Client: How does a nanobody grip a mostly helical surface where greasy side chains lie among arginines, serines and glutamates? My target is an anti-sigma factor antagonist from Chloroflexota.

Target sequence: MNVLLETLPEQIYRIAPQGRLDAVTVPALEAVIDEQLAARHFRLIIDLSEVAYISSSGLRALLRARRQAQVGGGDVALCAMNARVTEVFEMIGFNNLFRIFGTSAAAAAALAKIVPASH

Starting nanobody: QVQLVESGGGLVQAGGSLRLSCAASGSVSDIMVMGWYRQAPGKERELVAAIIPEIDITYYADSVKGRFTISRDNAKNTVYLQMNSLKPEDTAVYYCAALVDDSPDKYWGQGTQVTVSS

Here is the predicted structure of the unmutated complex.
């Protein structure tokens, strides 16, 4: 699985997986997310623009990332979901759980408003 | 292909309880999400509760939190909706729905009527 990592202004990091997020491919995404969290990067964008499909393994990975980023004082924002991924999220109420945006720029603007933890 | 069969609807007094069941058959190992929708007369169908069985995550609409509980019987491919403290505004046709891995299709049951009288 190809996973793009991009550093944005204000210590925001965009992670863009490509293809399917399933049990075979999700470990590659998790490795990139874990590396960012270990480096104490807690304002993360998961850019889903190149994601065609997401399984329960993919959903679990996003939930874990969100929880760990929030413990660190940040958050996970999602962007650019296709119709299939959107349908999955809507059926399980994840559209009310995650910050979801049409574009990476909108996600970055929202994350920039989070005050970093001073302690 | 997945088939969903609902049961447990009926007439109940306000403050009462009902338990809905949704039995899944067919390609049940491919089910990613199961949930309950409801549709009152003249209104759009709305999500009430959902469960992702593999990771034991549940969702509830705000209007039912604390009163309704979704659960799964691990042995039977059956999902339940326990509805407590029922109100007249809970009156609707309740539909079971499922999303299946690697399929564009959403599967629906035929619905079961729940009527809560005051």

Consultant: It has to cover the nonpolar groups without stranding polar ones away from water. All structures here are modelled, so every effect on binding is a prediction rather than a measurement. Numbering runs sequentially along each chain, with no antibody scheme.

Client: Take S103D in the binder's CDR3, where serine's backbone hydrogen-bonds to target R84.

Consultant: The swap is predicted to be tolerated, with no gain, so the start remains the working design. Aspartate only grazes R84, and its charge apparently finds no useful partner.

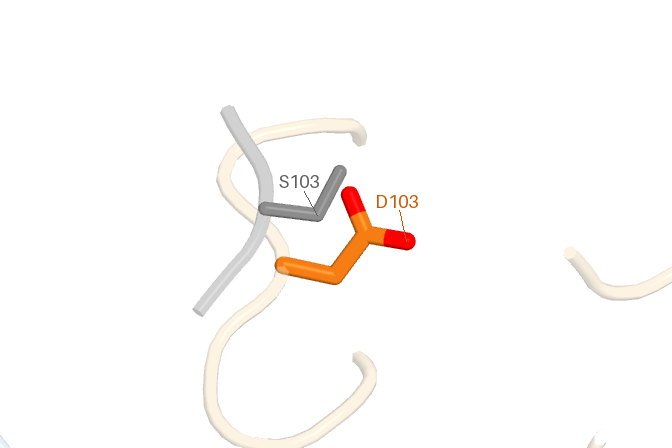
S103D, with no target residue near enough to draw; close-ups show old side chains in gray, new ones in orange and target residues in blue. The close-ups each come from a single predicted structure, whose polar contacts are dashed; the description keeps to bonds found in a majority of the models.

Client: What about I55W in CDR2? Isoleucine rests against target R60.

Consultant: Predicted affinity is about the same, so isoleucine stays. Tryptophan lies against target S56, S57 and R60 and hydrogen-bonds to S56. The position seems roomy, but the added contact brings no evident benefit.

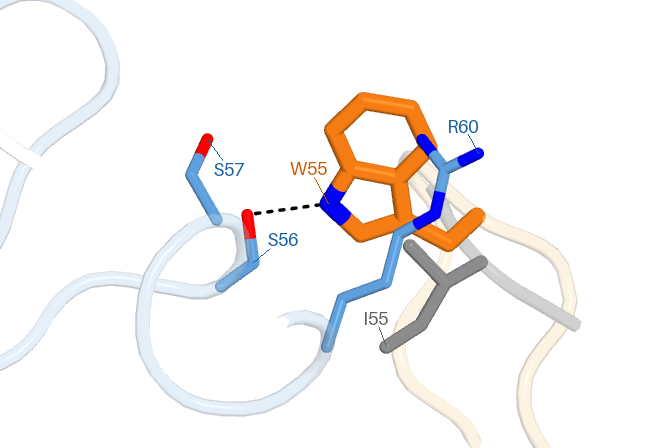
I55W beside target S56, S57 and R60.

Client: Binder L99, in CDR3, touches target E87, V88 and M91. How does L99T fare?

Consultant: It is a poorer predicted binder. The model cannot place it reliably, so its contacts are unknown. Threonine is shorter and more polar, and probably covers V88 and M91 less well.

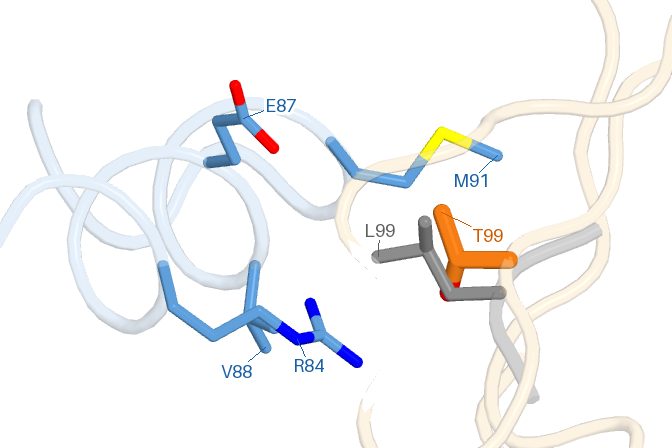
L99T with target R84, E87, V88 and M91.

Client: And V33P in CDR1, where valine meets target M91 and I92?

Consultant: That is expected to reduce affinity. Proline keeps I92 but loses M91, and binder L99 leaves target E87. Thinner nonpolar coverage may be responsible, along with proline's constraint on the backbone.

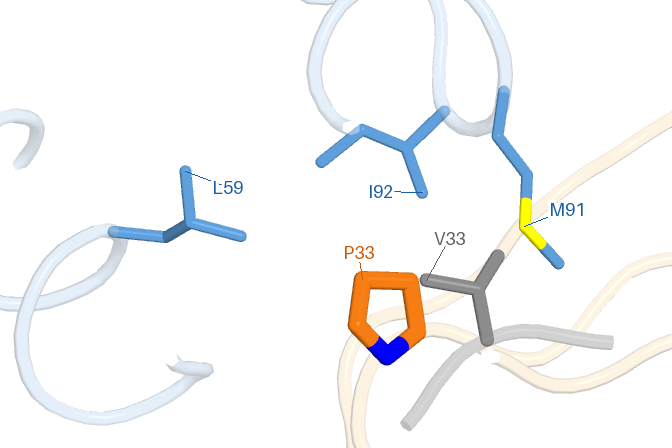
V33P with target L59, M91 and I92.

Client: Suppose the leucine against target E87, V88 and M91 becomes arginine, L99R.

Consultant: The variant is far less likely to bind, by the model, and has no dependable pose. Although arginine could in principle pair with E87, a charge over V88 and M91 is probably costly.

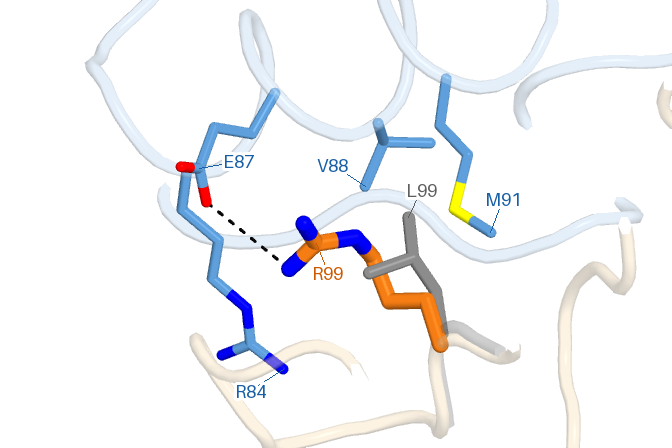
L99R with target R84, E87, V88 and M91.

Client: In CDR2, binder I52 sits against target I92. What does I52Y do?

Consultant: It is predicted to be damaging. No trustworthy arrangement emerges, so I can only infer that a large ring with a hydroxyl fits this spot less well than a compact aliphatic group.

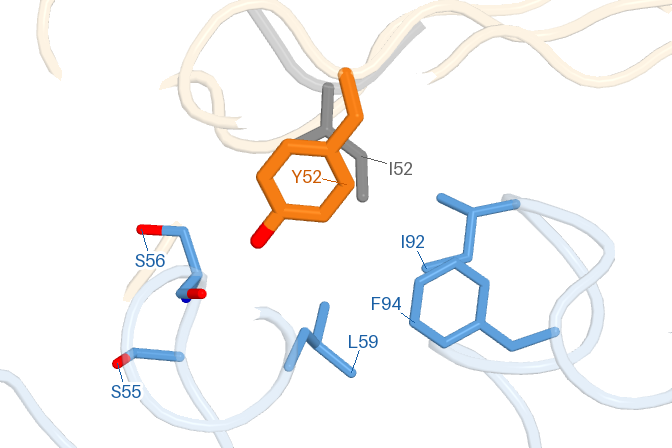
I52Y with target S55, S56, L59, I92 and F94.

Client: How about V33I, at the valine touching target M91 and I92?

Consultant: This is expected to enhance affinity, and it becomes the working design. Isoleucine retains both contacts and also reaches target V88 in this model. One extra carbon plausibly fills space while preserving valine's branched shape.

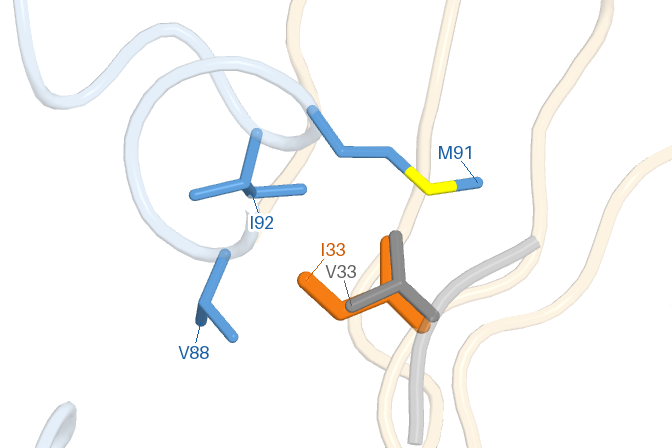
V33I with target V88, M91 and I92.

Client: Binder L99 now contacts target V88 and M91. What happens with L99F?

Consultant: The result is a poorer predicted binder, so leucine stays. Phenylalanine touches E87 and M91 but loses V88. Together with threonine and arginine, this suggests that leucine's shape matters as well as its greasiness.

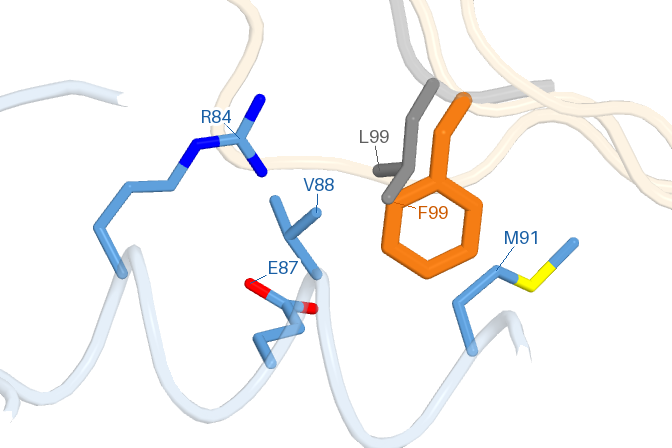
L99F with target R84, E87, V88 and M91.

Client: And I52E, replacing the isoleucine against target I92?

Consultant: Expect a large reduction in affinity. The model finds no convincing pose. Burying a carboxylate among nonpolar side chains would strip away its water with little in return, which may explain the drop.

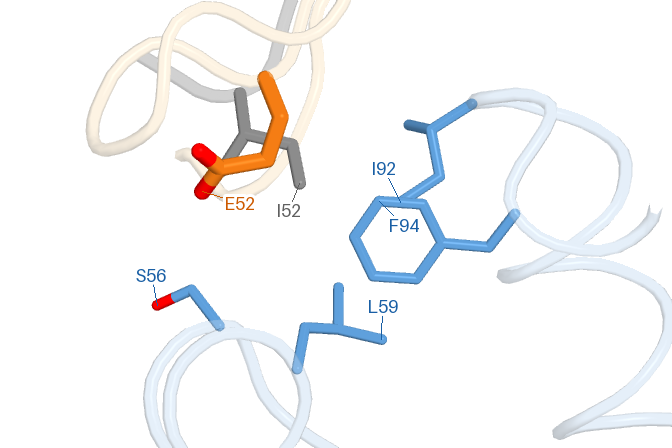
I52E with target S56, L59, I92 and F94.

Client: Its neighbour, binder I51, only brushes target I92. What of I51T?

Consultant: It is predicted to be tolerated, leaving the working design unchanged. Threonine is just as marginal a contact, so this side chain probably contributes little to the interface.

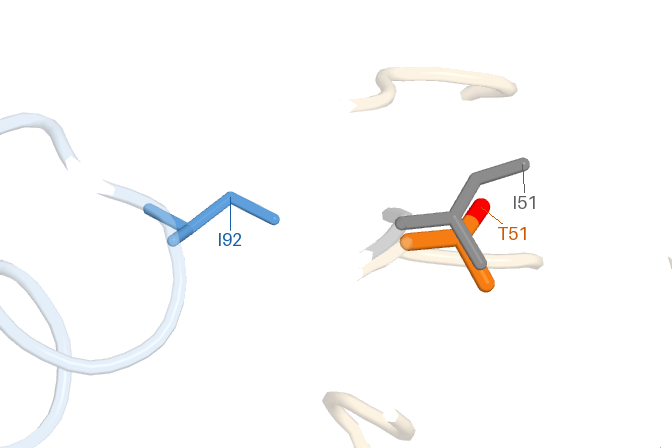
I51T beside target I92.

Client: In CDR3, P104 hardly reaches target R84 and E87. How does P104Y compare?

Consultant: It is more likely to bind, by the model, and is carried forward. Tyrosine lies against target Y53, R84 and V88 and hydrogen-bonds to the backbone of target I54. Binder V100 loses its backbone bond to R84, but the ring's coverage and polar anchor seem to outweigh that.

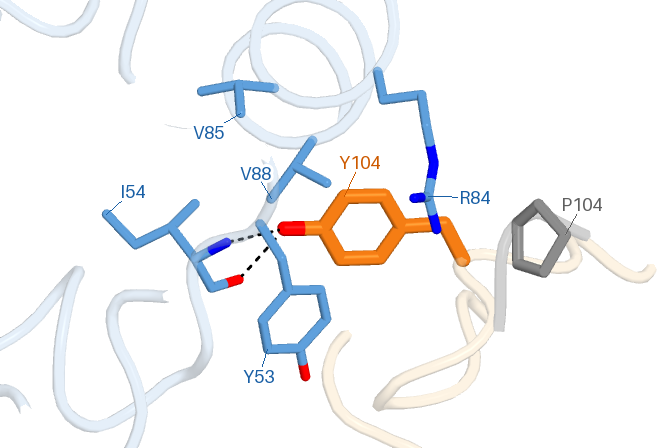
P104Y with target Y53, I54, R84, V85 and V88.

Client: Consider I33V and Y104Q together. Isoleucine touches target M91 and I92, while tyrosine contacts Y53, R84, V88 and the I54 backbone.

Consultant: The pair makes a much poorer predicted binder, and neither swap is kept. Valine still touches M91 and I92. Glutamine preserves Y53, R84 and the I54 bond but misses V88. Reduced nonpolar bulk is a plausible cause, though the blame cannot be divided from this variant.

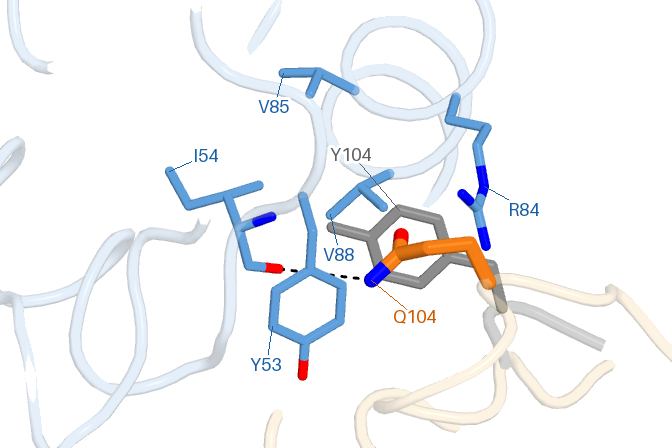
Y104Q, one of the paired swaps, with target Y53, I54, R84, V85 and V88.

Client: Binder E54 in CDR2 hydrogen-bonds to target S56. What about E54W?

Consultant: The swap is predicted to be damaging. Tryptophan scarcely touches S56, and binder K106 loses contact with target M91. The ring apparently offers nothing to replace the lost hydrogen bond.

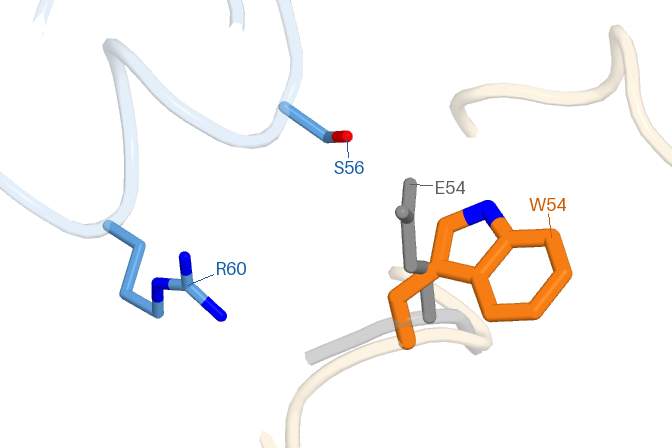
E54W with target S56 and R60.

Client: And A97L, at the base of CDR3, where alanine just skims target M91?

Consultant: It is about as likely to bind, by the model, so alanine remains. Leucine settles against M91, but binder M32, Y37 and L99 lose contacts with target S56, M91 and V88, respectively. The gain and losses may cancel.

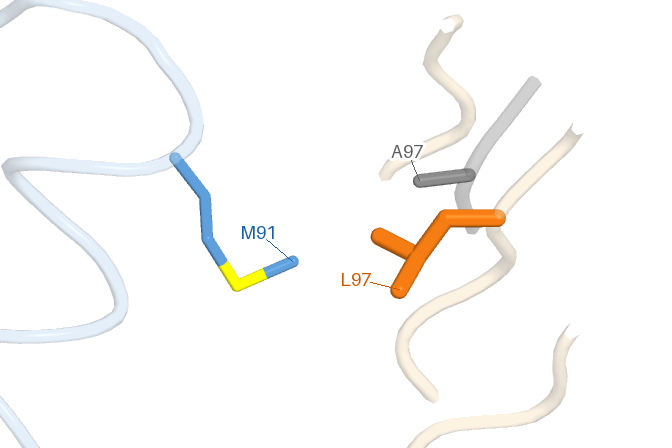
A97L beside target M91.

Client: In CDR3, D102 forms a salt bridge with target R20 and backbone hydrogen bonds to Y53 and R84. What does D102I do?

Consultant: It is predicted to be advantageous and joins the working design. Isoleucine rests on Y53 and keeps the backbone bond to R84, giving up the other polar links. Exposed salt bridges often yield little because water competes for both charges, so nonpolar contact may be worth more here.

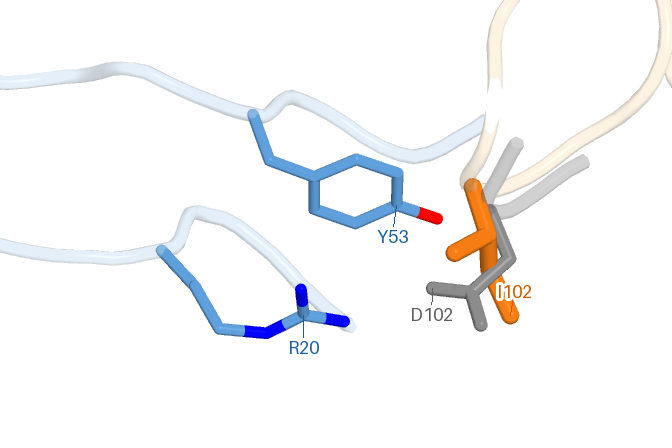
D102I with target R20 and Y53.

Client: What if binder I33, against target M91 and I92, becomes tyrosine, I33Y?

Consultant: That is expected to reduce affinity sharply, so isoleucine stays. Tyrosine keeps both contacts and hydrogen-bonds to M91's backbone, yet binder Y59 loses target I92 and binder I102 loses target Y53. The ring may be too bulky, shifting the surrounding fit.

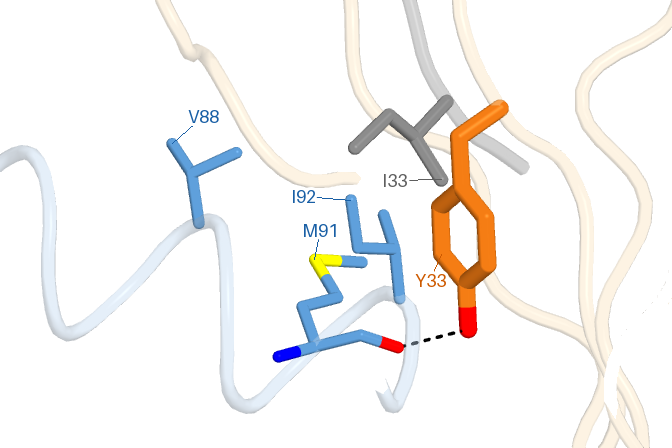
I33Y with target V88, M91 and I92.

Client: How does Y104L fare? Tyrosine covers target Y53, R84 and V88 and bonds to the I54 backbone.

Consultant: It is less likely to bind, by the model, and is dropped. Leucine retains R84 and V88 but loses Y53 and the hydrogen bond, while binder M32 leaves target S55 and S56. Tyrosine probably suits this site by combining a broad ring with a polar tip.

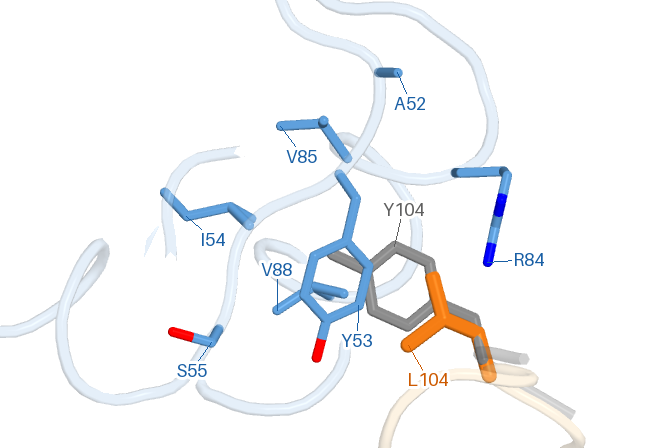
Y104L with nearby target residues, including Y53, I54, R84 and V88.

Client: Now take I55Q with D101Q. Binder I55 lies against target S56 and R60, and binder D101 hydrogen-bonds to target Y53.

Consultant: This variant is a better predicted binder, and both swaps are kept. Q55 preserves its contacts and adds a hydrogen bond to S56, while Q101 only grazes Y53. Binder I52 gains target L59, and I102 trades its side-chain contact with Y53 for a backbone bond. Glutamine may suit the polar surroundings of S56, but tryptophan made that bond without benefit, and neither swap can be credited alone.

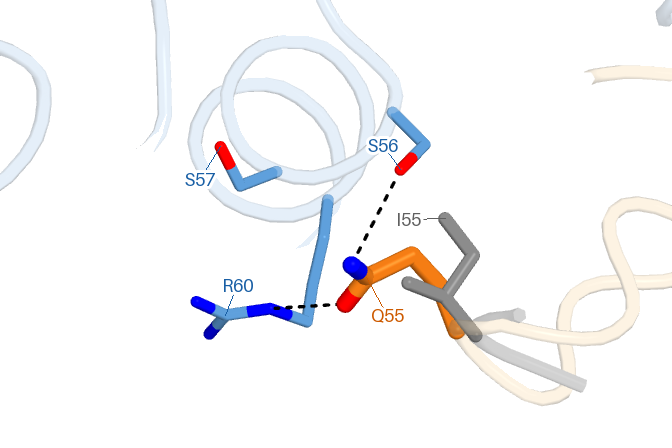
I55Q, one of the paired swaps, with target S56, S57 and R60.

Client: Which design comes out best overall?

Consultant: That last one, carrying V33I, I55Q, D101Q, D102I and P104Y. It is a far better predicted binder than the start, with a confidently modelled interface.

Final nanobody: QVQLVESGGGLVQAGGSLRLSCAASGSVSDIMIMGWYRQAPGKERELVAAIIPEQDITYYADSVKGRFTISRDNAKNTVYLQMNSLKPEDTAVYYCAALVQISYDKYWGQGTQVTVSS

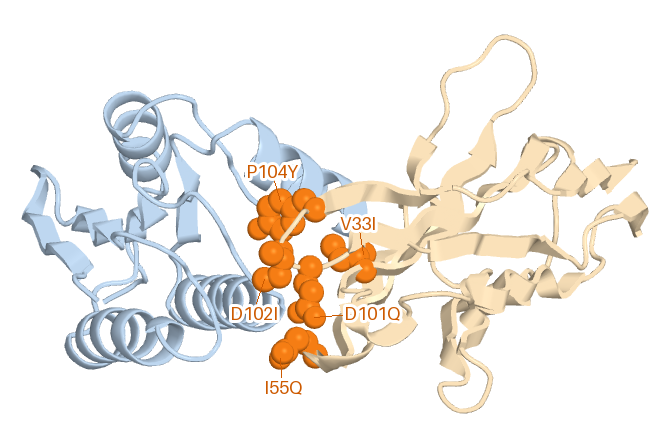
The final complex, with the target pale blue, the binder pale orange and side chains that differ from the start as orange spheres.

Client: So what does this target want from a binder?

Consultant: The predictions favor well-fitted aliphatic side chains over target V88, M91 and I92, namely isoleucine at binder 33 and 52 and leucine at 99. Binder I57 and Y59 extend that coverage toward target L63, F94 and N96, though neither was varied.

Around this patch, they favor tyrosine at binder 104, spanning target Y53, R84 and V88 and bonding to the I54 backbone, and glutamate at 54 to bond with target S56. Isoleucine is preferred to aspartate at binder 102, and the glutamines at 55 and 101 are supported only as a pair.

The predictions argue against aromatic rings at binder 33, 52, 54 and 99, glutamate at 52, arginine or threonine at 99, proline at 33, and giving up the tyrosine at 104.